# Shaping a minibinder for a cyanobacterial VOC domain

The target is a VOC domain-containing protein from Cyanobacteriota, possibly a single domain of it. Its binding site spans a strand, loops and helices, mixing acidic and hydrophobic side chains.

Target sequence: MFHHISIGAENPFRVAKVIAELTGGEFFEFPVAAGAYMVTFQDQYGSGIEVLPQNTVWTPGEVEAEAKPGEPLPRLGSVHAALSVVVSRETIEAVGNREGWLVRWCDRGPFQVIELWIENRFMLELLTADMTADYVHFMRPEVYSAFLAEVAATPAPEPAQQKWTATPEPAHV

Starting binder: NERDELEKLFYKLLKEYRKEKREIKRARRKGEVSDEDYRELYILFIILFRIYRELFGDRNFFRVLRER

In silico complex, binder last:
């Protein structure tokens, strides 16, 4: 279980406040760096998100991790997160429009998400309660494994595909 | 022709896929959803993806799935 992640933001206060609104959580100063915030969710896992100024980077430090000034992160990257929210799709879309952030509903196949691009730079995949239920079902290891088997066995109107090993390496078709 | 028939099949199955998604949501809210219900939906999704790739290549498939 991920208990928290850290993200960078141009306006950490604004971003933390929006995430708290969407999750029904609260946010606080995070003493690691001036202008950093911690969002705490009200769930059974102590879930949260740290929101740091965009020019703050984590380093290994000599004895523990340190947050220090550093090169700004690229605007776009390969990291994103999926997050369950307590609000409706309509509320998420209204929040995205209010902030001027890209927001859109997307079907991933086994589940659906609402993409919210925080500051138009960082993608959160937001899941309503119904979307979370679909996601949780799909992420059961036996369900995911069976899905991969169906992908391998379901050719586009052609003979069945090749078998693959028990080690979970997805086959492409 | 064969391509026109495949395209008709795609949109017919897309309607069925959208219907099954709504039915799963409704059934889950009643406590009546099963693992088999989800499996049937996933198979429809896989078939739709295969047919779409045959017709149009890999681009824009997920835009077609959007409900608006």
């Amino acid at each position: 279980m991920f208990h928290h992640i850290s993200i960078g933001a141009e306006n950490p206060f604004r971003v933390a406040k929006v995430i708290a609104e969407l999750t029904g959580g609260e946010f606080f100063e995070f003493p690691v760096a001036a202008g950093a915030y911690m969002v705490t969710f009200q769930d059974q896992y102590g879930s949260g998100i740290e929101v740091l100024p965009q020019n703050t980077v984590w380093t290994p430090g000599e004895v523990e991790a340190e947050a220090k000034p550093g090169e700004p992160l690229p605007r776009l990257g390969s990291v994103h997160a999926a997050l369950s929210v307590v609000v409706s799709r309509e509320t998420i879309e209204a929040v995205g429009n209010r902030e001027g952030w890209l927001v859109r509903w997307c079907d991933r196949g086994p589940f659906q998400v609402i993409e919210l691009w925080i500051e138009n730079r960082f993608m959160l995949e937001l899941l309503t309660a119904d979307m979370t239920a679909d996601y949780v079902h799909f992420m059961r290891p036996e369900v995911y494994s069976a899905f991969l088997a169906e992908v391998a066995a379901t050719p586009a109107p052609e003979p069945a595909q090749q078998k693959w090993t028990a080690t979970p390496e997805p086959a492409h078709v | 022709n064969e391509r026109d028939e495949l395209e008709k099949l795609f949109y017919k199955l897309l309607k069925e896929y959208r219907k099954e998604k709504r039915e799963i949501k409704r059934a889950r809210r009643k406590g009546e959803v099963s693992d088999e219900d989800y499996r049937e939906l996933y198979i429809l999704f896989i078939i739709l993806f295969r047919i779409y790739r045959e017709l149009f290549g890999d681009r824009n498939f997920f835009r077609v799935l959007r409900e608006r």

The binder has three helices and 68 residues; all higher residue numbers belong to the target. Every structure and binding effect here is computed, not measured. Each variant is built on and compared with the incumbent, the best design so far.

## 1. K21R, K25N, R66S

In what direction, if any, would these changes move binding?

Prediction: Upward. In helix 1, R21 keeps lysine's salt bridge to D107, adds one to D134, hydrogen-bonds to the G109 backbone and touches Q112. Arginine's broad guanidinium group suits multiple partners. N25 still touches D130 but loses its salt bridge. In helix 3, S66 retains contact with W105, adding C106 and a hydrogen bond to the D107 backbone. All three changes carry forward, sharing the credit.

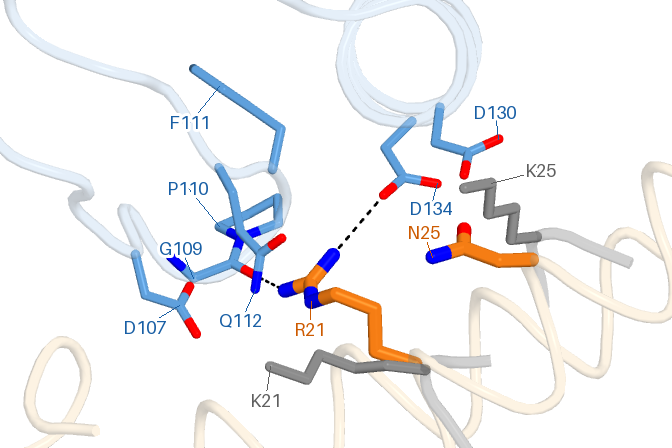
K21R and K25N near D107, D130 and D134, with old side chains gray, new ones orange and target residues blue. Only one of the repeated predictions is pictured each time, with dashes for its possible hydrogen bonds; only those that persist from model to model count as bonds in the text.

## 2. E2K, Y52F, E54A

Is binding diminished in this variant?

Prediction: Yes, greatly, with no reliable pose. None of these positions touches the target consistently in the incumbent, so contacts cannot explain the loss.

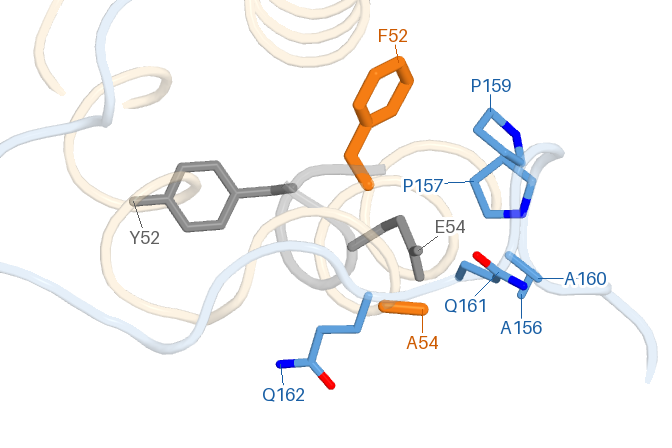
E54A and Y52F overlaid on the incumbent's pose, near P157 and Q161.

## 3. D4M, N25H, F62Y

Could you advise whether these changes weaken or strengthen the grip?

Prediction: They weaken it. H25 adds a hydrogen bond to D134, Y62 touches D107 as well as R108, and M4 stays clear. But the binder shifts: R21 loses D134 and G109 while reaching W105, and F45 leaves P110. These losses may outweigh the gains.

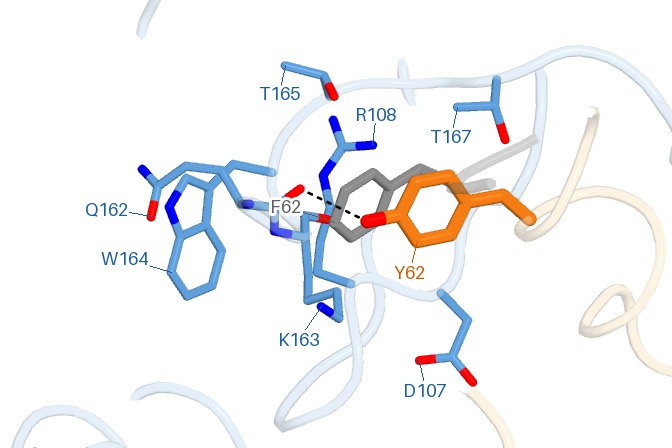
F62Y near D107 and R108.

## 4. D35A, F45Y, R50V

Plainly put, do these helix 2 changes help or harm binding?

Prediction: They harm it badly, leaving the placement uncertain. Alanine cannot reproduce D35's hydrogen bond to H137 or salt bridge to R140. Tyrosine adds a hydroxyl where F45 nestles against G109, P110 and F147, and valine lacks R50's hydrogen bond to the V151 backbone. Any could contribute.

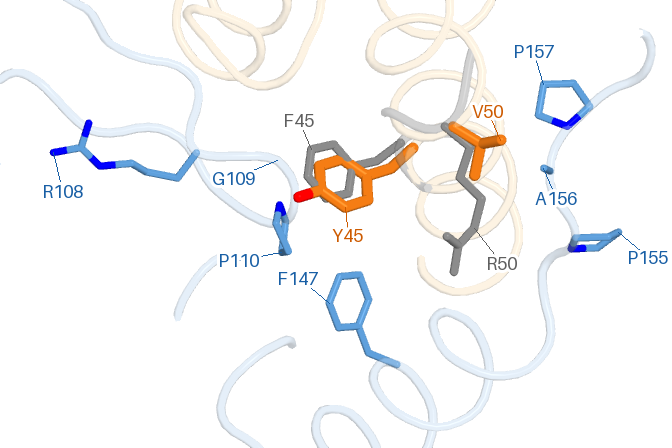
F45Y and R50V overlaid on the incumbent's pose, near P110, F147 and P155.

## 5. R21E, Y42R, I43L

Which way, if any, would these changes move binding?

Prediction: Sharply downward. E21 replaces salt bridges to D107 and D134 with a negative charge near D134. R42 pairs with E150 and keeps V143 and F147, but gives up the tyrosine's contacts with P110, H137 and F138. L43 touches E150 as before. Repulsion and lost aromatic packing are likely causes.

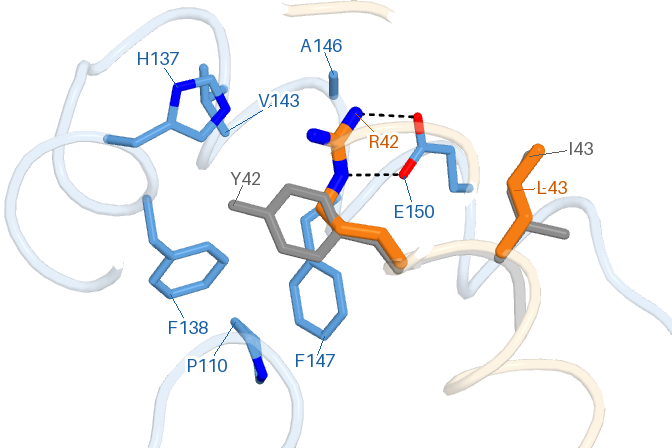
Y42R and I43L near H137, F147 and E150.

## 6. E2A, R3Y, F62L

Does this variant show diminished binding?

Prediction: Yes, severely, and no dependable pose emerges. Only F62 has a steady partner in the incumbent, R108. Leucine lacks its flat ring, though the two changes at the start of helix 1 could matter indirectly.

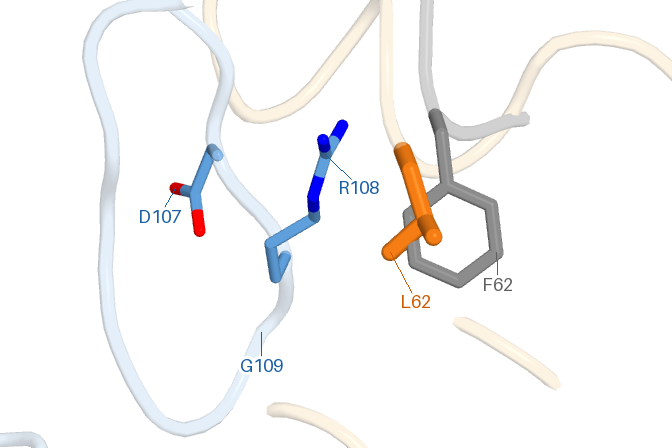
F62L overlaid on the incumbent's pose, near D107 and R108.

## 7. Y38R, Y42L, S66I

Would you expect a weaker or stronger grip from these changes?

Prediction: Far weaker, with the binder's position in doubt. The variant removes both tyrosines that rest against H137, along with the hydroxyls through which Y38 bonds to D134 and Y42 to H137. Bulky isoleucine may also fit poorly where S66 approaches the target's backbone.

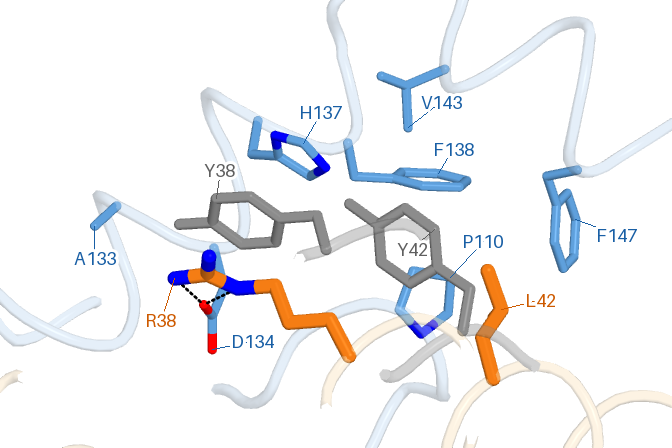
Y42L and Y38R near D134, H137 and F147.

## 8. R50F, R59E, R68E

Do these changes help or harm binding?

Prediction: They help. At the binder's tail, R68 pairs with E93 but sits near the like-charged R89. E68 instead forms a salt bridge with R89 and touches W105, a plausible source of the gain. F50 stays against T154 without the hydrogen bond to V151, and loop position 59 remains out of contact. All three enter the incumbent.

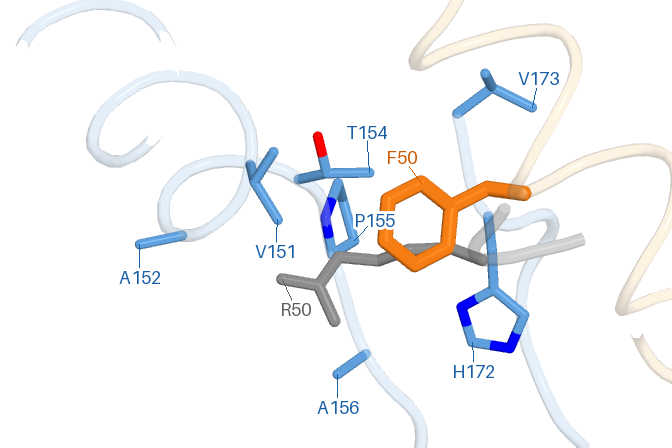
R50F near V151 and T154.

## 9. N25Y, R28I, D35S

In what direction, if any, would these changes shift binding?

Prediction: Steeply downward, without a trustworthy pose. Isoleucine cannot make R28's salt bridges to D130 and D134, nor serine D35's to R140. Tyrosine also adds bulk beside D130. Lost charge pairing is a reasonable suspect.

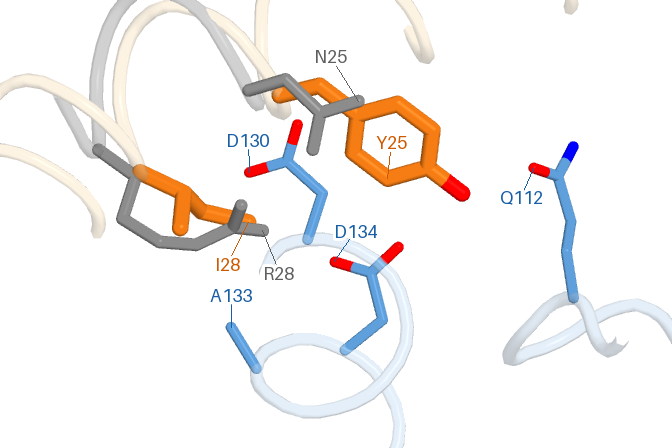
R28I and N25Y overlaid on the incumbent's pose, near D130 and D134.

## 10. N25R, F50V, F56Y

Is binding diminished by these changes?

Prediction: No, it is essentially unchanged, and the incumbent stays. R25 gains a hydrogen bond to Q112 and a salt bridge to D134, but R21 loses its own bridge to D134, suggesting a simple exchange. V50 still touches T154, and position 56 has no steady partner.

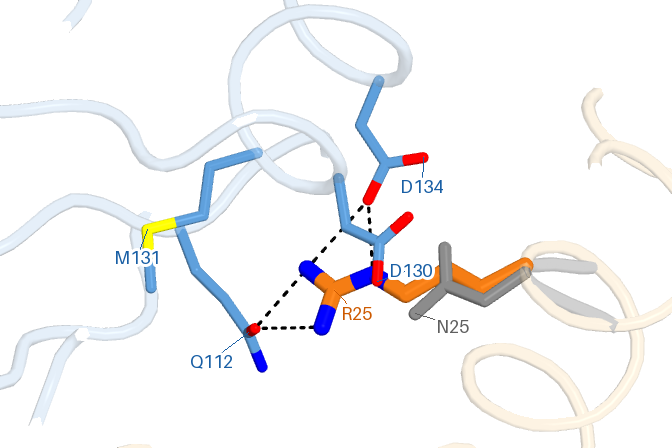
N25R near Q112, D130 and D134.

## 11. Y38L, I46T, I47F

Could you say whether these changes loosen or tighten the grip?

Prediction: They loosen it greatly, and the pose is unresolved. Leucine lacks Y38's ring and its hydrogen bond to D134. Threonine is smaller and more polar than I46, which lies against F147, E150 and V151. I47 has no steady target contact to lose.

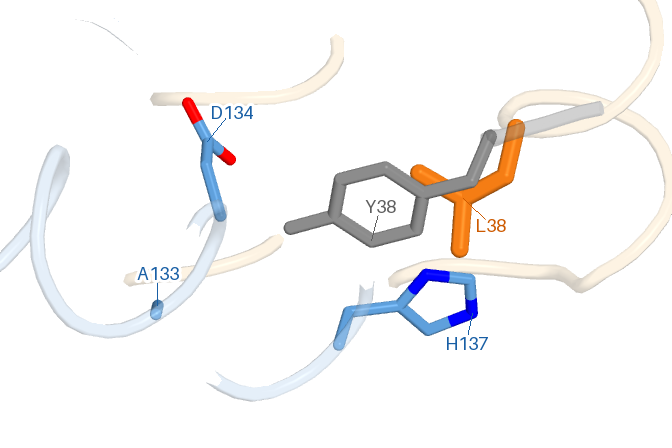
Y38L overlaid on the incumbent's pose, near D134 and H137.

## 12. I24E, L41Y, E67L

In plain terms, do these changes help or harm?

Prediction: They harm binding severely, with no convincing pose. The original residues only graze D134, P110 and W105, respectively. An acid near D134 or a larger ring near P110 might be unwelcome, but such faint contacts settle little.

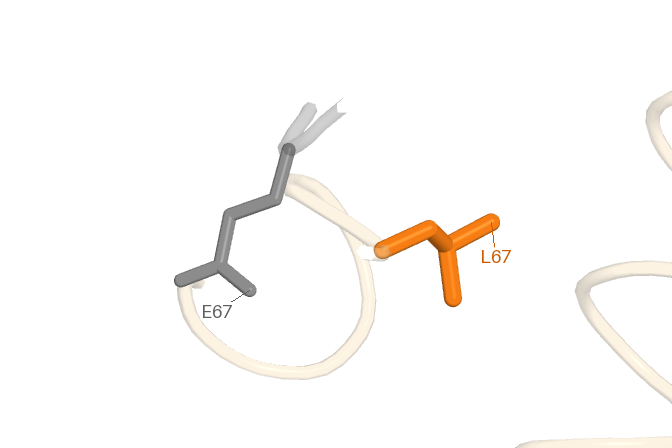
E67L overlaid on the incumbent's pose, with no target residue close enough to draw.

## 13. R39D, E54Y, F62L

Where, if anywhere, would these changes move binding?

Prediction: Downward. D39 loses arginine's salt bridge to E150, and L62 leaves R108, only brushing D107. New contacts from Y54 to P157 and F50 to A156 apparently fail to compensate. A pose survives here, so F62L alone probably does not explain variant 6.

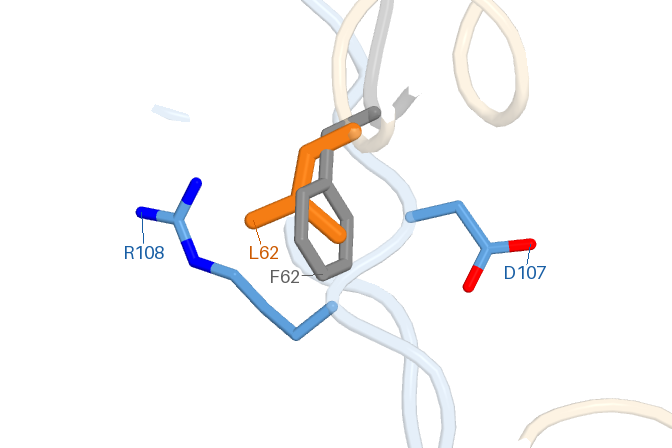
F62L near D107 and R108.

## 14. Y38L, I46M, F62R

Is this variant's binding diminished?

Prediction: Yes, drastically, and its placement is unreliable. Y38's hydrogen bond to D134 is again removed, flexible methionine replaces the branched I46, and arginine brings positive charge to a position facing R108. Their effects cannot be separated.

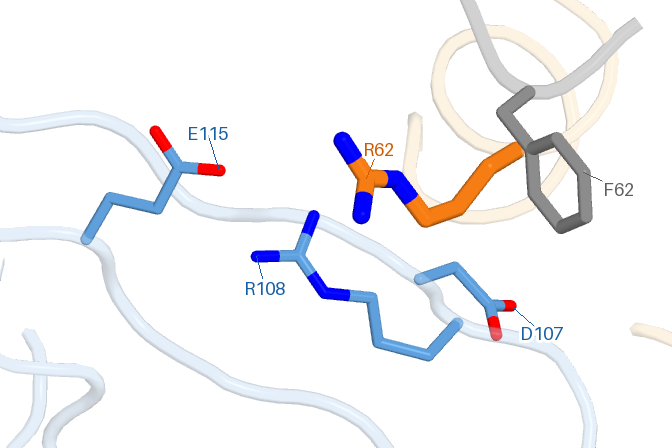
F62R overlaid on the incumbent's pose, near D107, R108 and E115.

## 15. I43R, R53E, N60G

Would these changes weaken or strengthen the grip?

Prediction: They strengthen it. R43 merely grazes E150, as isoleucine did, E53 loses a faint contact with P157, and loop position 60 stays clear. The unchanged I46 gains contact with T154, but contacts explain little of the improvement. All three changes are kept.

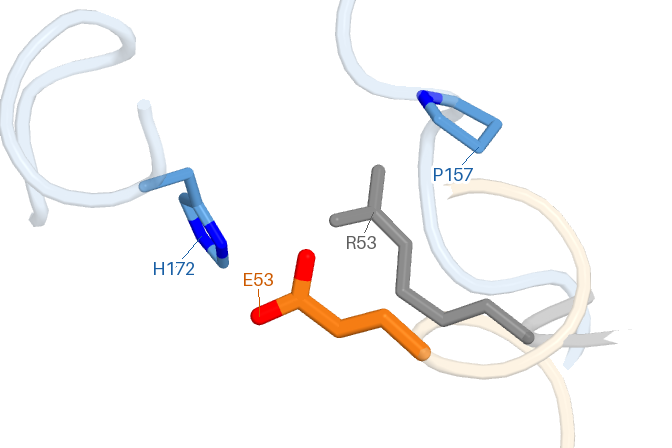
R53E near P157 and H172.

## What the predictions favor

The best design combines variants 1, 8 and 15. It is predicted to bind far better than the start, with a confidently modelled interface.

Final binder: NERDELEKLFYKLLKEYRKERREINRARRKGEVSDEDYRELYRLFIILFFIYEELFGDEGFFRVLSEE

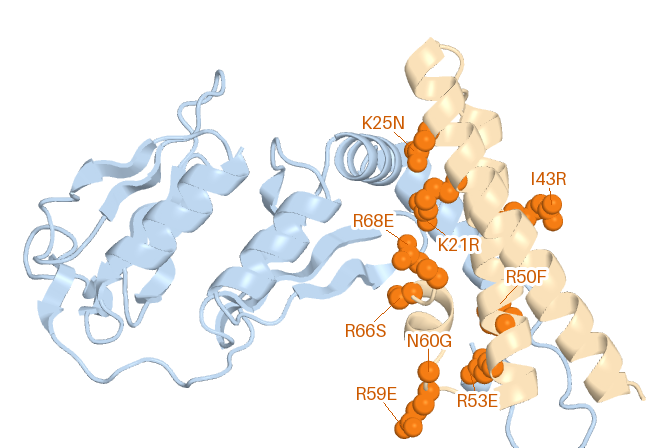
The final complex, with the target pale blue, the binder pale orange and side chains that differ from the start as orange spheres.

Because changes always came in threes, each preference is an inference. On helix 1, the predictions favor arginines at 21 and 28 facing the acidic D107, D130 and D134. Y17 and R29, never varied, also engage this patch.

On helix 2, they favor tyrosines at 38 and 42 around H137, hydrophobic F45 and I46 against F147, and an acid at 35 for R140. Position 50 appears to accept either phenylalanine or valine. Toward the tail, they favor F62 against R108, a small serine at 66 near the D107 backbone, and glutamate at 68 for R89.

The predictions argue against placing acids near D134, removing the central tyrosines, or adding contacts that displace existing ones. Even changes away from the interface warrant caution.